# Nanobody mutations against a DUF951 protein

The target is a DUF951 domain-containing protein from Bacillota.

Target sequence: MLLKRKKNKSGGENSMADFIRYHTGDTVQLKKAHPCGSDEWEVMRTGVDFIIICKGCGHRVMVPRPKFEKSVKKILQRAEKES

Starting nanobody, numbered sequentially along the chain: QVQLQESGGGLVQAGGSLRLSCAASGIIFSGNLLAWYRQTPGKQRERIAIISDVGVTKYVDSVKGRFTISRDDAKNTMYLQMNSLIPEDTAVYYCNLKDLSGLDHEDFWGRGTQVTVSS

All structures and binding changes described here are computed predictions, not experimental observations.

## CDR2 and CDR3 against the target's loops

The first mutant is V56N+L100F. In the starting binder, V56 in CDR2 rests against target C57, and L100 in CDR3 against target H59. In this variant, the predicted bond with the target is far weaker than in the parent sequence, meaning the best design so far. No reliable bound arrangement emerges, so contacts cannot explain the loss, and the starting design stays.

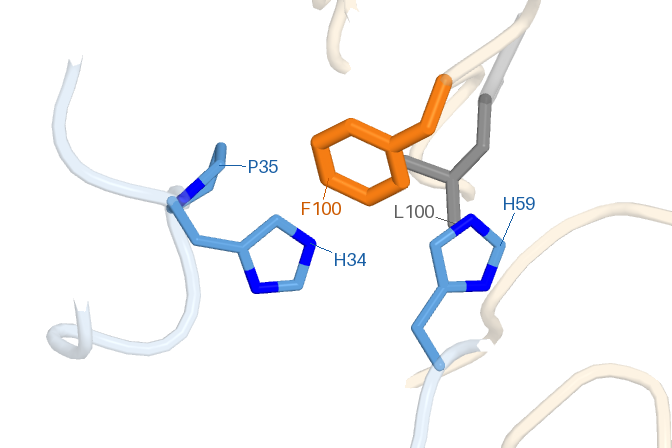
Binder mutation L100F, with the old side chain in gray, the new one in orange, and target H34, P35 and H59 in blue. In every panel, a dashed line is a polar contact in that particular model; the text follows the consensus of the predictions, so the two can differ.

V56I+K98P+D99K changes binder V56, which touches target C57, K98, which touches target P35, and D99, which has no steady partner. Considered together, these mutations tend to worsen predicted binding and are dropped. I56 and P98 keep the old contacts and K99 makes no lasting one, but binder L33 loses target P35 and binder D104 loses its salt bridge to target K32. Proline restricts the backbone and D99K reverses a charge, so either might reshape CDR3.

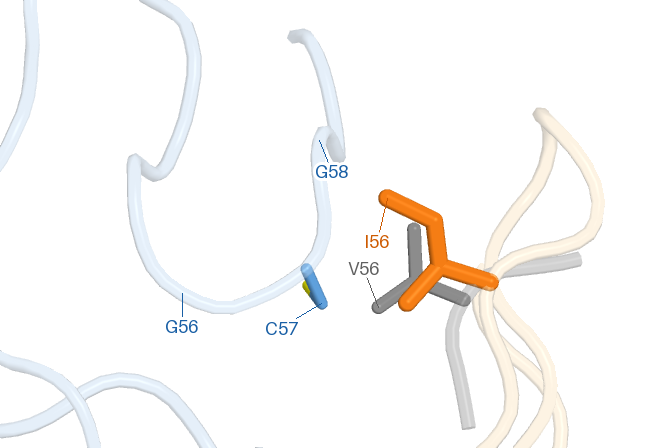
Binder mutation V56I beside target G56, C57 and G58.

V56N+L100F+H105Y repeats the first pair and also replaces binder H105, which lies against target P35. The combination makes the binder bind no differently, or nearly so, in the prediction, and it is not kept. N56 hydrogen-bonds to the backbone of target C57, F100 spans target H34, P35 and H59, and Y105 stays on P35. Only H105Y separates this mutant from the first, so it accounts for the recovery in this background, perhaps by helping to seat the phenylalanine.

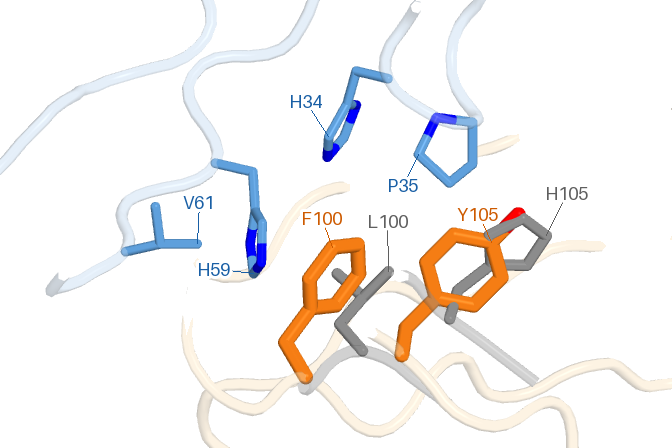
Binder mutations L100F and H105Y with target H34, P35, H59 and V61.

V56N+D99F again alters the valine on target C57, along with the aspartate that lacks a steady contact. Taken as a pair, they appear to favor binding in the model, and this mutant becomes the parent sequence. N56 both nestles against target C57 and hydrogen-bonds to its backbone, while binder K58 gains a hydrogen bond to the backbone of target C36. An amide may suit this exposed stretch of main chain. F99 has no steady contact but could influence loop shape, so the credit cannot be divided.

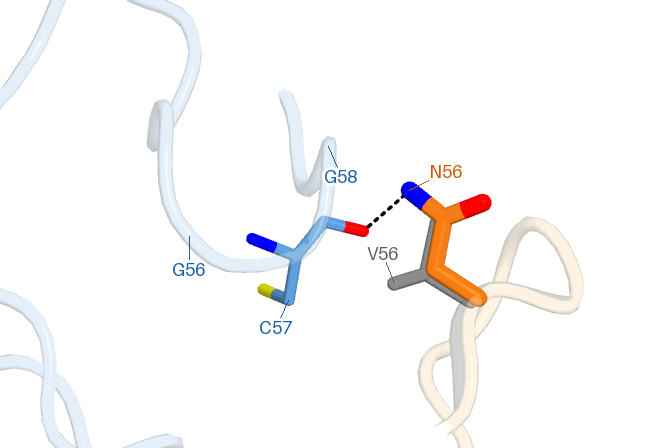
Binder mutation V56N next to target G56, C57 and G58.

## The surface around target P35 and H59

L33I+V54I changes binder L33, a CDR1 residue lying across target H34, P35 and C36, and binder V54, which sits on target G58. This variant's predicted grip is far looser than before, and it is set aside. I54 still meets G58, but I33 only grazes H34 and P35. Isoleucine branches closer to the backbone than leucine and may fit this loop poorly.

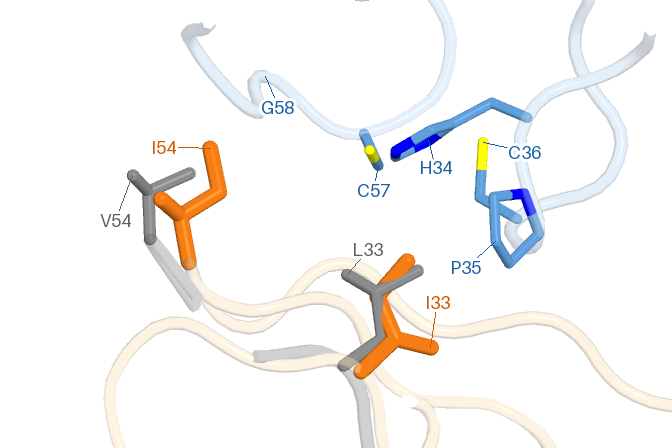
Binder mutations L33I and V54I with target H34, P35, C36, C57 and G58.

G31P+G102A+D104A replaces binder G31 and G102, which brush target H59 and V61 respectively, and D104, which forms salt bridges with target K32 and K67. The modelled interface is plausibly much less stable, so the parent sequence stands. The binder cannot be placed with confidence. Losing the acidic partner of the lysines could matter, as could losing the glycines' backbone freedom.

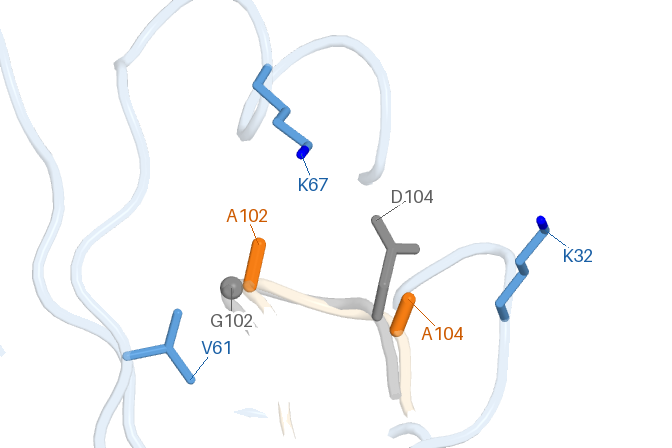
Binder mutations D104A and G102A with target K32, V61 and K67.

I28T+L100F+H105Y changes binder I28, which has no steady contact, L100, now against target P35 and H59, and H105, also against P35. In this variant, the computed bond with the target is stronger than in the parent sequence, and all three mutations are carried forward. F100 extends to target H34, Y105 keeps P35, and T28 remains without a partner. The broad phenyl ring probably suits the target's histidine and proline rings, though its effect is not isolated. Nearby contacts shift as well: target H59 gains a hydrogen bond from the backbone of binder G31 and contact with binder L33, while losing its hydrogen bond to binder D53.

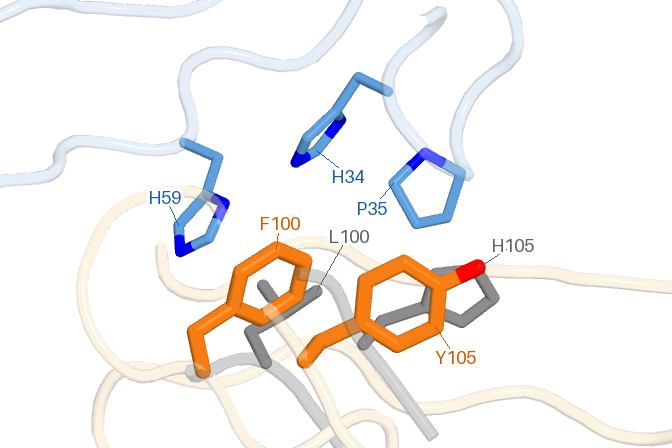
Binder mutations L100F and H105Y facing target H34, P35 and H59.

G31A+D53E alters two binder neighbors of target H59: G31, which bonds to it through the backbone, and D53, which leans on it. Considered jointly, they tend to worsen predicted binding and are not retained. E53 hydrogen-bonds to H59 and to the backbone of target R60, but A31 loses the backbone bond and hardly reaches H59. The new hydrogen bonds apparently do not make up for disturbing the existing fit.

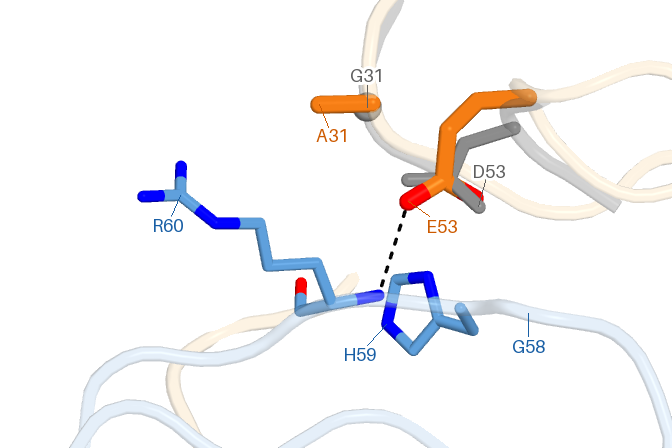
Binder mutations D53E and G31A near target G58, H59 and R60.

S52A+F100N replaces binder S52, which hydrogen-bonds to the backbone of target C57, and F100, which covers target H34, P35 and H59. The pair is predicted to make the binder bind much worse and is discarded. A52 touches C57 without the hydrogen bond, and N100 reaches only H59. Binder Y105 picks up target H34 and H59, but this seems a poor substitute for the missing hydroxyl and ring.

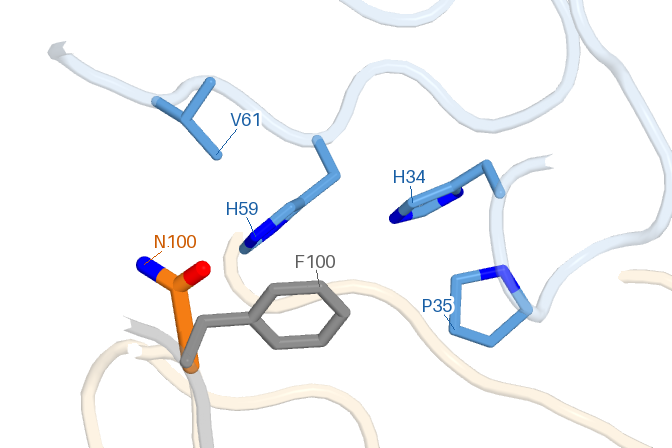
Binder mutation F100N with target H34, P35, H59 and V61.

D53K+K58N changes binder D53, beside target H59, and K58, which bonds to the backbone of target C36. Taken together, they appear to disfavor predicted binding strongly, and neither is kept. There is no trustworthy complex to inspect, so the charge reversal and the removal of lysine's long reach are only possible causes.

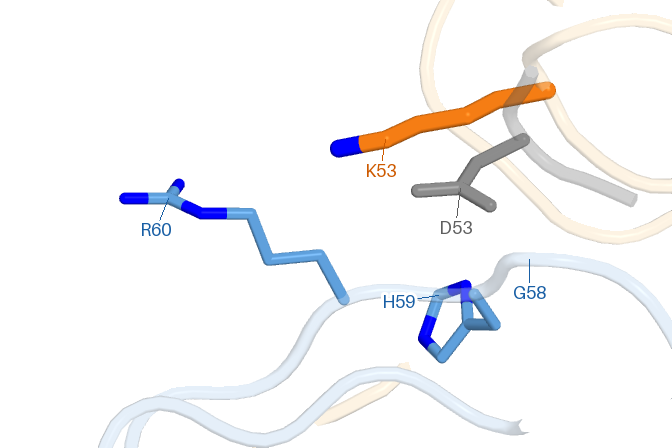
Binder mutation D53K near target G58, H59 and R60.

## CDR3 and the target's strands

I50L+L103V changes binder I50, on target P35, and L103, which sits in a hydrophobic patch formed by target L30, W41 and V63. The variant's modelled grip is hardly tighter or looser than before, and the parent sequence is unchanged. L50 shifts to target C36, while the shorter V103 skims target L30, I52, V61, K67 and S71. The contacts do not explain why this lighter packing costs so little.

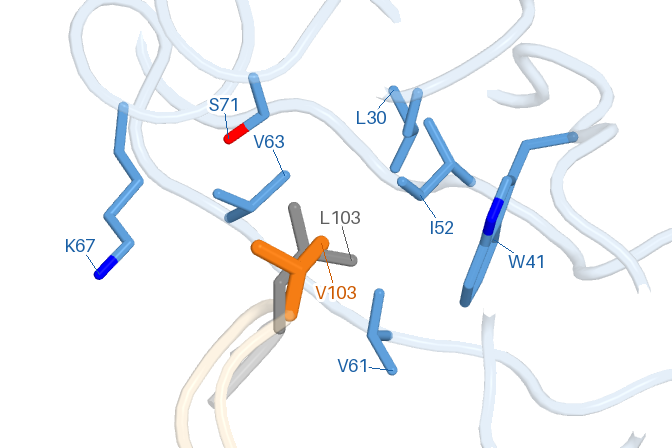
Binder mutation L103V among target L30, W41, I52, V61 and V63.

F100H+G102A+D104V replaces the binder's ring on target H34, P35 and H59, its glycine grazing target V61 and M62, and its aspartate paired with target K67. The computed interface is plausibly far less stable, and the mutant is dropped. H100 meets H59 and V61 but leaves H34 and P35, A102 reaches target V63, and V104 cannot form the salt bridge. Lost ring coverage and lost charge pairing may both contribute.

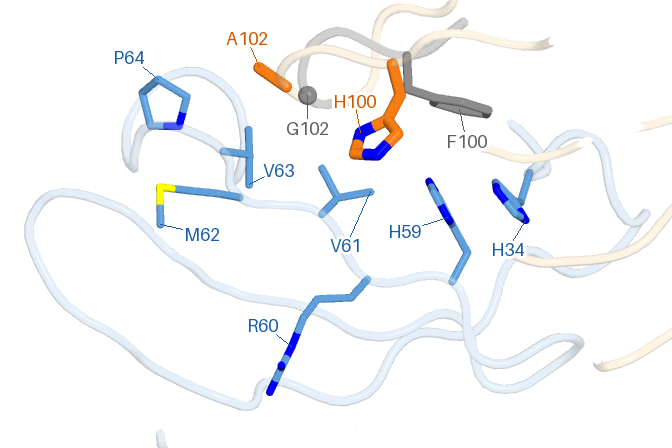
Binder mutations F100H and G102A with target H34, H59, V61, M62 and V63.

F100L+G102A changes the same ring and glycine while leaving binder D104 in place. In this variant, the bond with the target is expected to be far weaker than in the parent sequence, which stays. L100 holds target P35 and H59 but misses H34, and A102 only brushes target V61 and K67. Binder G31 and L33 also let go of H59. Leucine may be too small to support this cluster, or the CDR3 turn may need glycine.

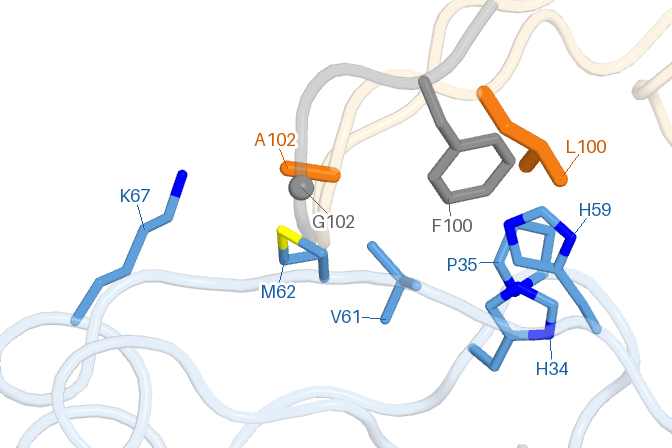
Binder mutations F100L and G102A with target H34, P35, H59, V61 and K67.

## CDR1 and the target's histidines

L33Y+F100Y puts tyrosine at two binder positions that both contact target H34, P35 and H59. Considered as a pair, these mutations tend to worsen predicted binding greatly and are left behind. No dependable binding geometry is found. Enlarging two side chains that share one small surface could crowd it, but no contacts confirm this.

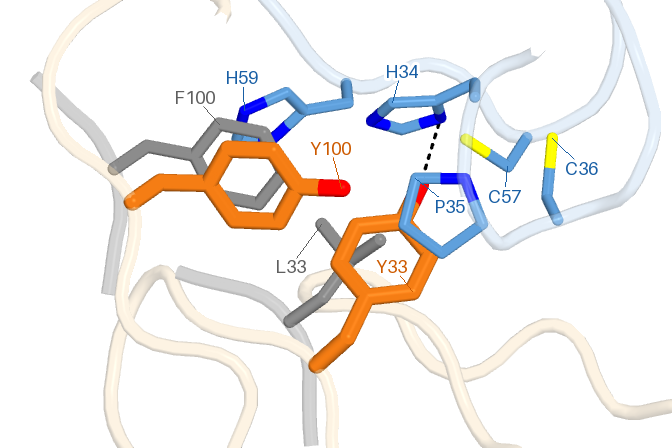
Binder mutations L33Y and F100Y with target H34, P35, C36, C57 and H59.

L33I+D53N+G102S changes binder L33, on target H34, P35 and H59, D53, also on H59, and G102, close to target V61 and M62. The set makes the binder bind far worse in the model and is not adopted. I33 loses P35, N53 stays on H59, and S102 meets target K67. Isoleucine again seems to fit the proline poorly, although giving up the glycine could matter as much.

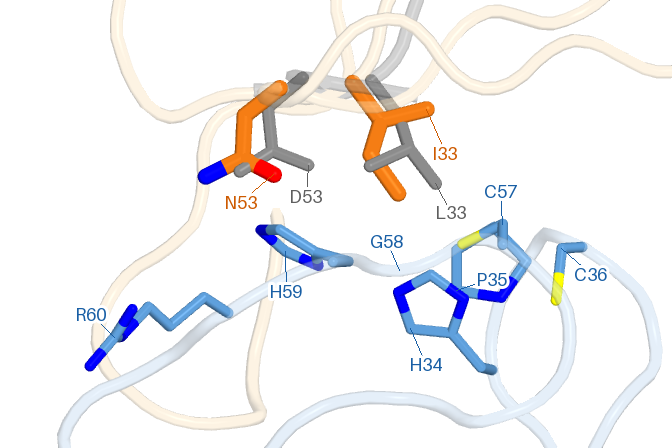
Binder mutations L33I and D53N near target H34, P35, G58 and H59.

L33I+D53L combines the same mutation of binder L33 with a hydrophobic replacement for the aspartate against target H59. The variant's predicted grip is much looser than before, so the parent sequence remains. The model settles on no convincing placement. Every mutant containing L33I has fared badly, which suggests that leucine's shape matters, though L33I is never tested alone.

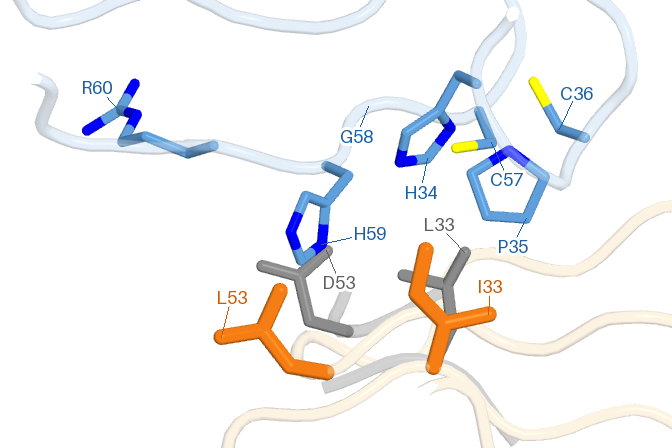
Binder mutations L33I and D53L near target H34, P35, H59 and R60.

## From the hydrophobic patch to the target's cysteines

D53G+L103F removes the binder side chain resting on target H59 and enlarges the one on target L30, W41 and V63. Taken together, the mutations appear to disfavor computed binding heavily and are dropped. F103 adds target I52 and V61, but G53 has no steady contact, binder G31 loses its bond to H59, and binder L33 leaves target H34 and H59. The larger ring may lever the binder away from the histidines, or glycine may loosen CDR2.

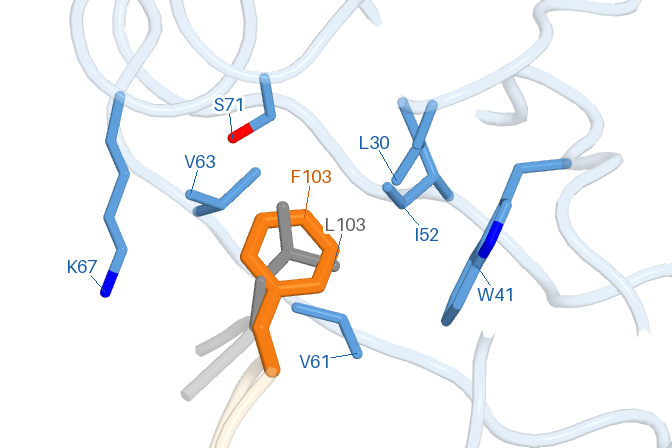
Binder mutation L103F among target L30, W41, I52, V61 and V63.

D104W+Y105L replaces binder D104, salt-bridged to target K67, and Y105, which lies on target P35. The predicted interface is plausibly much less stable, and the pair is not kept. The bound position is too uncertain to give new contacts. Tryptophan cannot supply a negative charge and leucine offers the proline no aromatic face, so either could be responsible.

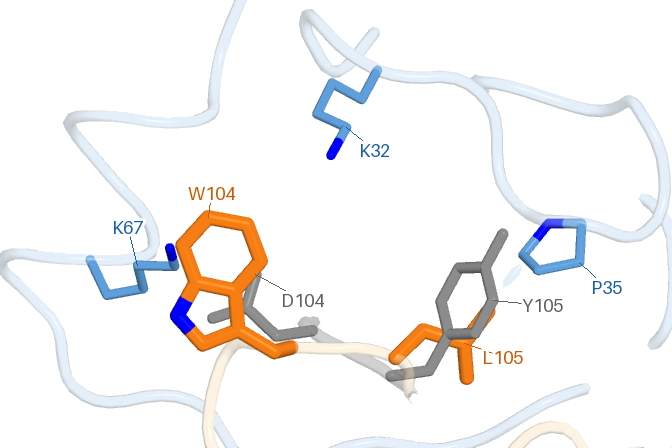
Binder mutations Y105L and D104W, laid onto the earlier design's pose, with target K32, P35 and K67.

I50W+N56V+F100S changes binder I50, on target P35, N56, bonded to the backbone of target C57, and F100, across target H34, P35 and H59. In this variant, the modelled bond with the target is far weaker than in the parent sequence, which is retained. W50 lies against target C36 and C57, V56 loses the backbone bond, and S100 makes only a hydrogen bond to H59. As with F100N, binder Y105 picks up H34, seemingly without replacing what the phenylalanine provides.

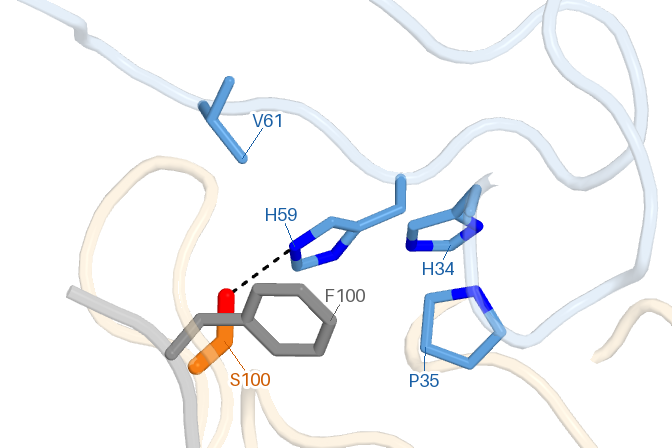
Binder mutation F100S with target H34, P35, H59 and V61.

## The interface as a whole

The best design overall carries I28T+V56N+D99F+L100F+H105Y. It is predicted to bind far better than the starting nanobody, and its interface is modelled with confidence.

Final sequence: QVQLQESGGGLVQAGGSLRLSCAASGITFSGNLLAWYRQTPGKQRERIAIISDVGNTKYVDSVKGRFTISRDDAKNTMYLQMNSLIPEDTAVYYCNLKFFSGLDYEDFWGRGTQVTVSS

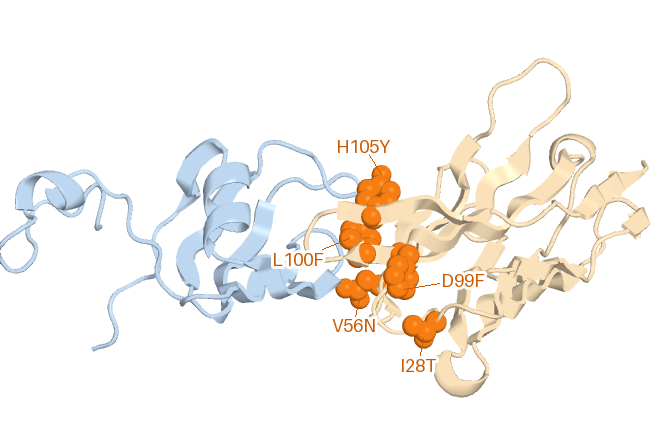
The final complex, with the target in pale blue, the binder in pale orange, and side chains that differ from the start as orange spheres.

The predictions favor close hydrophobic and aromatic coverage of target H34, P35 and H59, supplied by binder L33, F100 and Y105 and supported by I50 and K98. Phenylalanine at 100 succeeds only alongside tyrosine at 105. They also favor polar side chains that reach the target's loop backbone: binder S52 and N56 to target C57, binder R47 to target P35, and binder K58 to target C36. Further along CDR3, a modest aliphatic residue at 103 suits the patch around target W41, and an acidic residue at 104 pairs with target K67.

Because the mutations come in groups, the cautions are inferences. The predictions favor keeping binder G31, G102 and D53, and avoiding isoleucine or tyrosine at 33, smaller or more polar residues at 100, and uncharged residues at 104. They do not favor extra contacts elsewhere that come at the expense of the fit around target H34, P35 and H59.